Editing a nanobody against a cupin domain protein

Our target is a cupin domain-containing protein from Flavobacteriales, and the sequence may represent just one domain of it.

Here is the target: MKVKKNPKTQLLSEGKVFKNLKMMAEANTIGPKHLSVEESVLVILKGKAVLKINDKEYALEVGETKIIPGGIEHYLEIIEDTEAIHIMPVDNKIKILIE

Here is the starting binder, a 126-residue nanobody: QVQLQESGGGLVAAGGSLRLSCAASGNIRSFNAMGWYRQAPGKERELVASIFYDGSTNYADSVKGRFTISRDNAKNTVYLAMASLKPEDTAVYYCAAAEYLPPYYYDDFERSIDYWGQGTQVTVSS

This is the structural model for those sequences.
Amino acid sequence: MKVKKNPKTQLLSEGKVFKNLKMMAEANTIGPKHLSVEESVLVILKGKAVLKINDKEYALEVGETKIIPGGIEHYLEIIEDTEAIHIMPVDNKIKILIE
Amino acid sequence: QVQLQESGGGLVAAGGSLRLSCAASGNIRSFNAMGWYRQAPGKERELVASIFYDGSTNYADSVKGRFTISRDNAKNTVYLAMASLKPEDTAVYYCAAAEYLPPYYYDDFERSIDYWGQGTQVTVSS
């Protein structure tokens, strides 16, 4: 049984166009369903997760990258303790979907 | 298209209480943050209290222990319970709401505000 828990995020660097965030999440947790205004790139540094978009699942492992479309609801299911880089436009925003 | 409507303001004696409400209408399902600002004559608008989707709250030091913010997510409504009111609490109180939040500035309400209400007058007589 997986526990709902928000990933921890930390700003790593910021340029004029892009910002880079470190994402850290614990094994056996499910992140909140959410969307962002702009598309972003998720790069897995450590661990294993599953990206859930609508009725599709995408396994994410070390070294894999994923384009996450803007405006599309999604969530992560964390299989192993995961660390990732999340690259996005500097003005990007998120909306957590309240149940 | 989204409208925020405040209610519950008025004239009250020092030491009294008021409860402000702010209801959202229009084409929006939820806000990740809502809050209250106030502006007294000759002063800049200041944050009074904010509340986020996860229930976390922030208060201005001047109102801690006297004011309580709460929200009803199903109705997209935020409330401000004001107790032990003082003449310096006299101001126009504005509802504010944010649909989205910065990805790593979860508590940065001010920079995230998308919508403002029209304001409701609170007057505290001595």

The site centres on the target's C-terminal stretch, N92 to I98, where lysines mingle with hydrophobic side chains, and takes in neighbours such as L11, K19, L21, V37 and M88. Residues are numbered sequentially along each chain, with no antibody scheme. Every structure and outcome here is computed at the modelled interface, and none is measured. Each design is compared with the incumbent, the best so far.

Design 1. We begin with N32->V in the binder's CDR1. The asparagine rests against target K95 and I96 and hydrogen bonds to the I96 backbone. The predicted verdict is a large loss. The model no longer places the binder reliably, probably because valine's side chain cannot make that hydrogen bond.

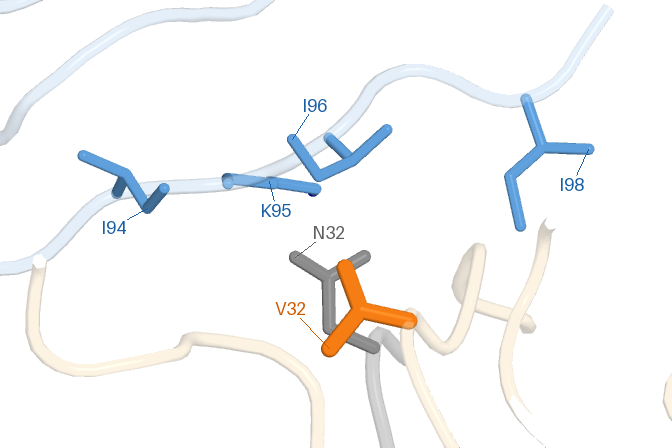
N32->V beside target I94, K95, I96 and I98, with the old side chain gray, the new one orange and the target's residues blue. Only one of the repeated predictions is pictured each time, with dashes for its possible hydrogen bonds; some don't hold up in repeat predictions, and the text doesn't count them.

Design 2. Next is L101->H in CDR3, where the binder's backbone hydrogen bonds to that of target I94. This variant is predicted to engage the target far less strongly than the incumbent, and no dependable pose emerges. Histidine has the same backbone groups, so the contact alone doesn't explain this.

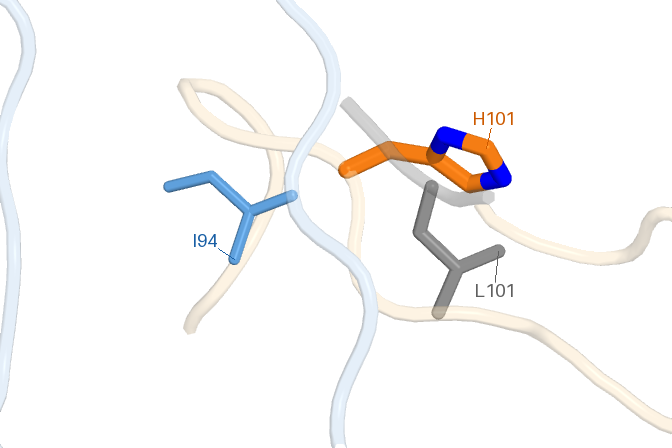
L101->H beside target I94.

Design 3. L101->G removes the side chain at that same backbone link to target I94. Basically, it pushes predicted binding sharply downward, again leaving the pose uncertain. Since neither a polar ring nor flexible glycine substitutes, leucine may help hold the loop in shape.

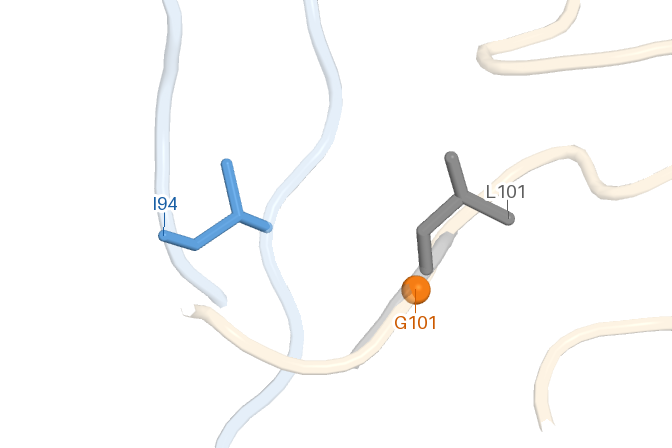
L101->G beside target I94.

Design 4. N32->Y puts an aromatic ring where the binder's asparagine meets target K95 and the I96 backbone. The computed verdict is a large loss, with no trustworthy placement. Tyrosine can hydrogen bond, but at a much longer reach. Taken with valine, this suggests the position needs a short polar group.

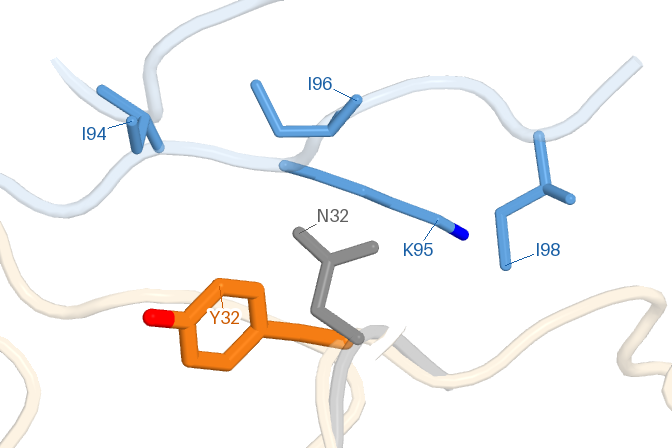
N32->Y, laid onto the earlier design's pose, beside target I94, K95, I96 and I98.

Design 5. Now Y100->H, in CDR3. The tyrosine lies against target V37, K93, I94 and K95. The histidine variant is predicted to bind less strongly than the incumbent, and its pose is unsettled. A smaller, more polar ring probably covers these hydrophobic side chains and lysine stems less well.

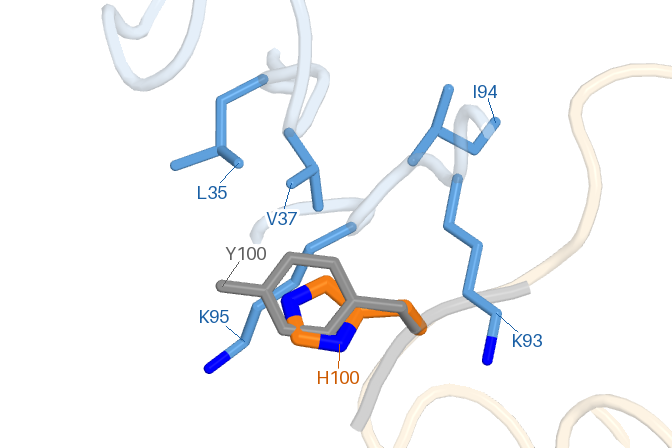
Y100->H among target L35, V37, K93, I94 and K95.

Design 6. Y100->R offers the same target patch a long, charged side chain. It drives modelled binding steeply down, and no convincing complex forms. Arginine lacks the aromatic ring and would bring positive charge near target K93 and K95, either of which could hurt.

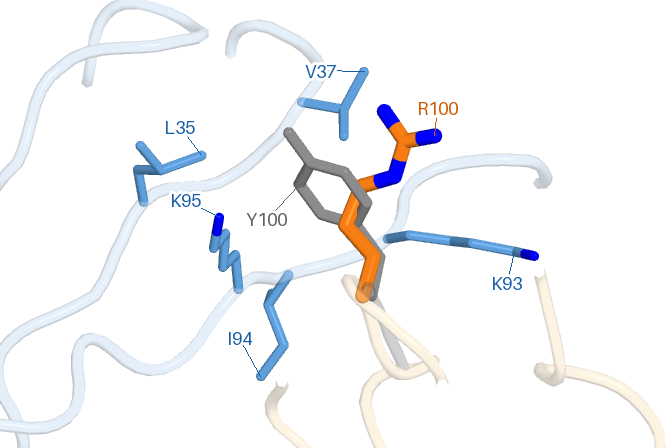
Y100->R among target L35, V37, K93, I94 and K95.

Design 7. Further along CDR3 comes P103->I. The proline touches target K19, M88, N92 and I94. The predicted verdict is a gain, and this becomes the incumbent. Isoleucine contacts M88, N92, K93 and I94, while its backbone hydrogen bonds to K19 and to the backbone of N92. The edit frees a backbone NH, which proline lacks, and supplies a branched hydrophobic group; both plausibly help.

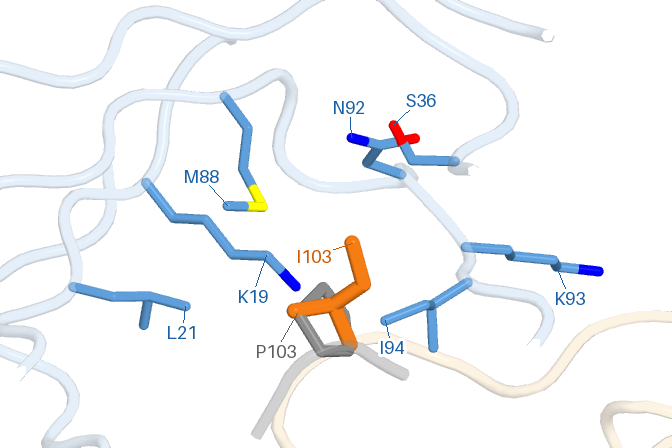
P103->I among target K19, L21, S36, M88, N92, K93 and I94.

Design 8. Back in CDR1, S30->D replaces a serine that only grazes target K95. This variant is predicted to engage more strongly than the incumbent, so we carry it forward alongside I103. Aspartate reaches target K95, L97 and I98 and hydrogen bonds to the I98 backbone, although binder Y106 loses touch with target I94. The new bond is a likely contributor, and negative charge may suit this lysine-rich stretch.

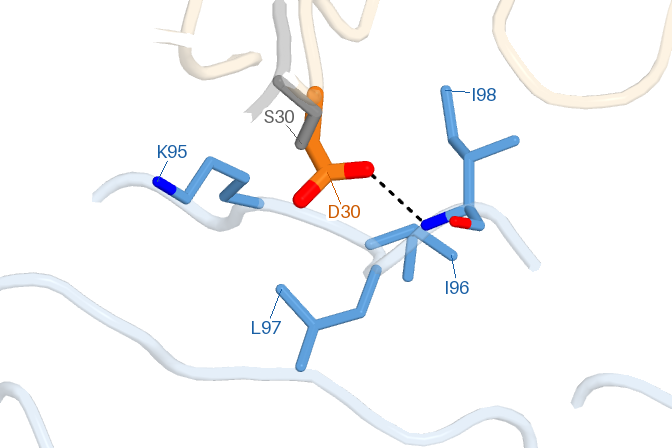
S30->D beside target K95, I96, L97 and I98.

Design 9. Y104->W enlarges a CDR3 ring that sits on target Q10, L11 and L21. Basically, predicted binding goes down. Tryptophan meets a different set of target residues: T9, P32, H34, I94 and I96. Meanwhile, binder D30 loses its K95 contact and its bond to I98, and binder Y100 leaves target L35. The bulkier ring appears to shift the fit, at a cost elsewhere.

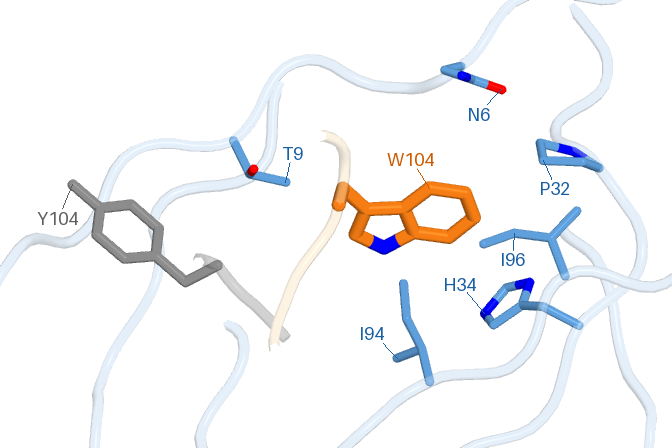
Y104->W, with the old binder laid onto the new pose, among target N6, T9, P32, H34, I94 and I96.

Design 10. With Y100->I we return to the binder tyrosine, which in the incumbent covers target L35, V37, K93, I94 and K95. The modelled verdict is a large loss, without a reliable pose. Hydrophobicity alone seems insufficient. All three replacements point toward a broad aromatic face, and histidine, the one with a ring, costs least.

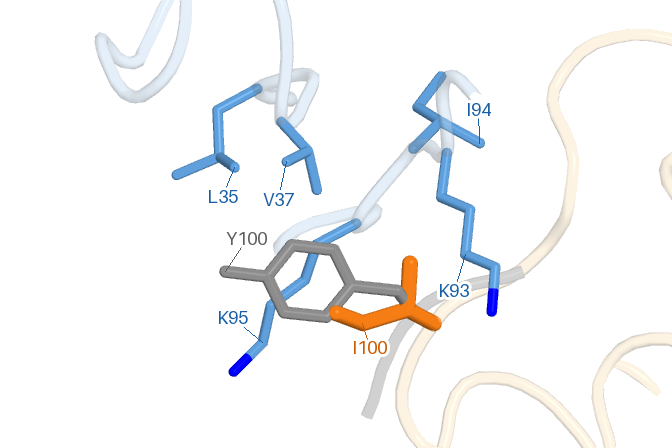
Y100->I among target L35, V37, K93, I94 and K95.

Design 11. Y105->P changes a CDR3 tyrosine that hydrogen bonds to target E14. The variant is predicted to bind about as strongly as the incumbent, which stays in place. Proline makes no lasting contact with the target, and binder D30 slips off target K95. The E14 bond is apparently dispensable, as exposed hydrogen bonds competing with water often are.

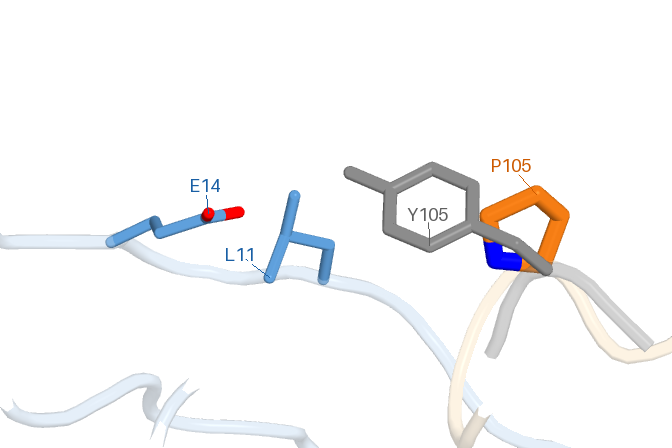
Y105->P near target L11 and E14.

Design 12. D30->L exchanges the binder aspartate, which touches target K95, L97 and I98 and bonds to the I98 backbone, for a similarly sized hydrophobic residue. This pushes computed binding downward. Leucine merely brushes K95, and the binder's framework residue N73 loses contact with target I98. Aspartate outperforms both serine and leucine, so the position probably rewards a polar group with enough reach.

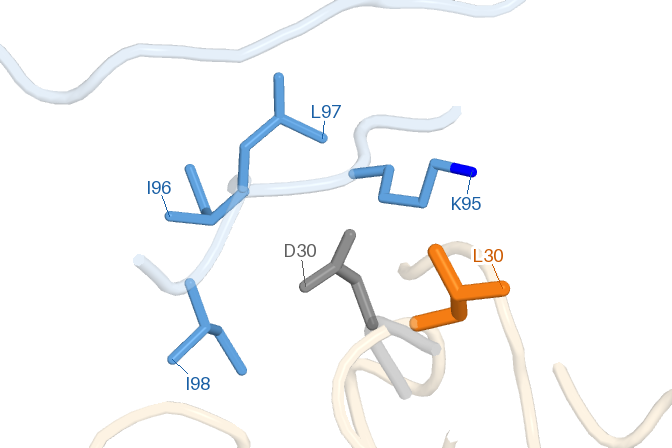
D30->L beside target K95, I96, L97 and I98.

Design 13. In CDR2, Y53->A trims away a ring lying against target I96 and I98. The predicted verdict is a large loss, and the binder's placement becomes doubtful. A methyl group presumably cannot cover those isoleucines as tyrosine does.

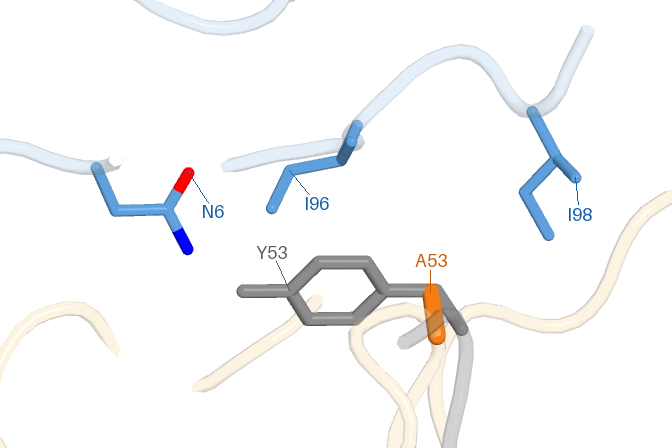
Y53->A near target N6, I96 and I98.

Design 14. F31->H alters a CDR1 phenylalanine that makes only glancing contact with target I98. The variant is predicted to engage far less strongly than the incumbent. Histidine holds no consistent target contact, and binder D30 and N73 both come away from I98. So small a direct contact hardly explains the drop; phenylalanine may instead support CDR1 and position its neighbours.

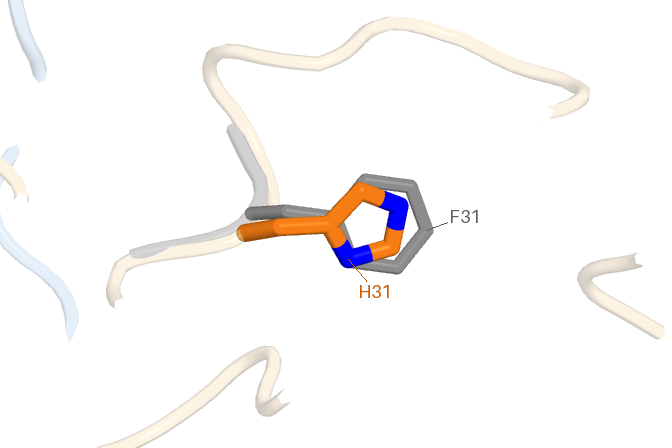
F31->H in the binder, with no target residue close enough to be drawn.

Design 15. I103->A shrinks the binder isoleucine that contacts target M88, N92, K93 and I94 and bonds through its backbone to K19. Basically, expected binding falls. Alanine touches M88 and makes a backbone hydrogen bond with N92, but the other contacts go, and binder D30 loses target L97 and its bond to I98. Alanine also has a backbone NH, so isoleucine's bulk probably matters in its own right.

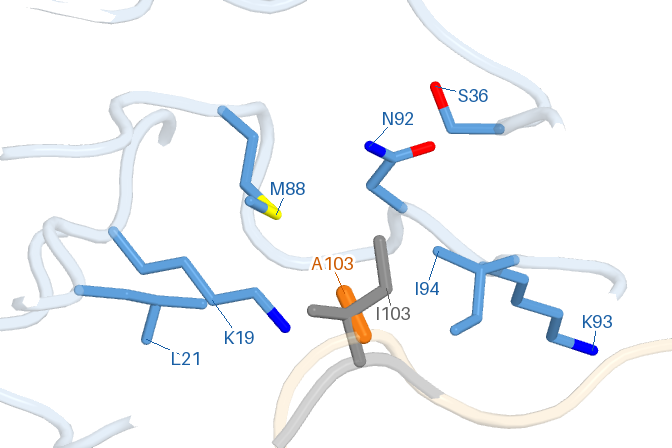
I103->A among target K19, L21, S36, M88, N92, K93 and I94.

Design 16. Y104->P puts a compact, rigid residue in place of the binder tyrosine on target Q10, L11 and L21. The predicted verdict is a gain, giving a new incumbent. Proline itself touches only L21, but binder I103 now reaches L21 too, and binder Y106 regains target I94. Binder Y105 loses its bond to target E14. Where tryptophan seemed to disturb the fit, proline may let the loop settle and its neighbours sit closer.

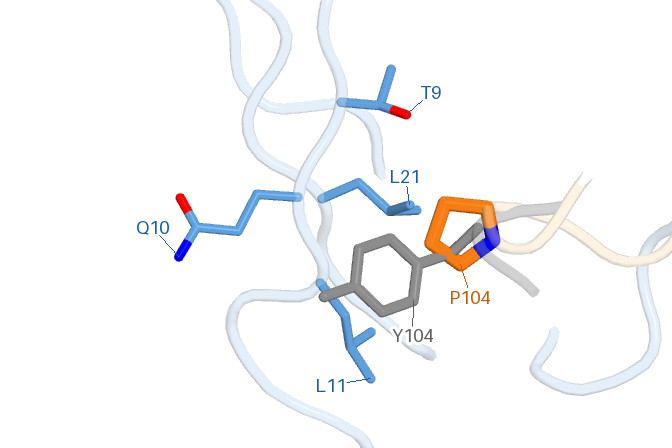
Y104->P near target T9, Q10, L11 and L21.

The best design overall carries S30->D/P103->I/Y104->P. It is predicted to bind far better than the start, with a confidently modelled interface.

Here is its sequence: QVQLQESGGGLVAAGGSLRLSCAASGNIRDFNAMGWYRQAPGKERELVASIFYDGSTNYADSVKGRFTISRDNAKNTVYLAMASLKPEDTAVYYCAAAEYLPIPYYDDFERSIDYWGQGTQVTVSS

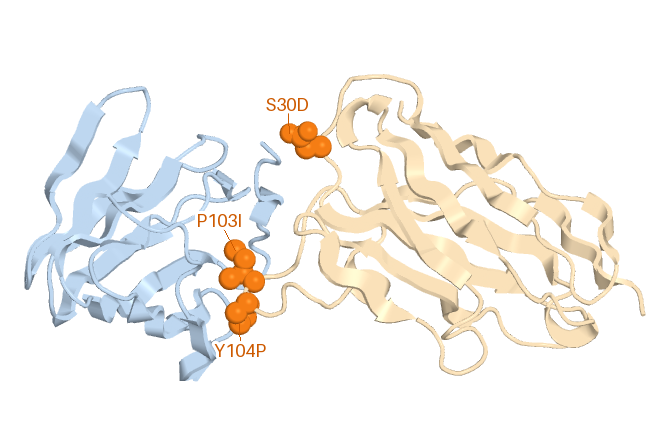
The whole final complex, with the target pale blue, the binder pale orange and the side chains that differ from the start as orange spheres.

So what does this target want? The predictions favor a binder that grips its C-terminal stretch through both backbone hydrogen bonds and hydrophobic cover. On the binder, that means a short polar N32 for the target's I96 backbone, and L101 for the backbone link to I94. It means broad aromatic rings at Y100, over target V37 and K93 to K95, and at Y53, over I96 and I98. Binder E99 forms a salt bridge with target K95, while N73 and Y106 touch I98 and I94, though these three were never edited.

The predictions also favor a branched hydrophobic residue at binder position 103, facing target L21, M88 and I94, followed by compact proline at 104. Aspartate is preferred at 30, although its contacts vary and are not among those listed for the final interface. Position 105 tolerates losing its hydrogen bond.

They argue against hydrophobic replacements at binder positions 30 and 32, giving up the tyrosine at 53 or 100, shrinking 103 and enlarging 104. And they favor keeping F31 and L101, whose side chains seem to matter more than their direct contacts suggest.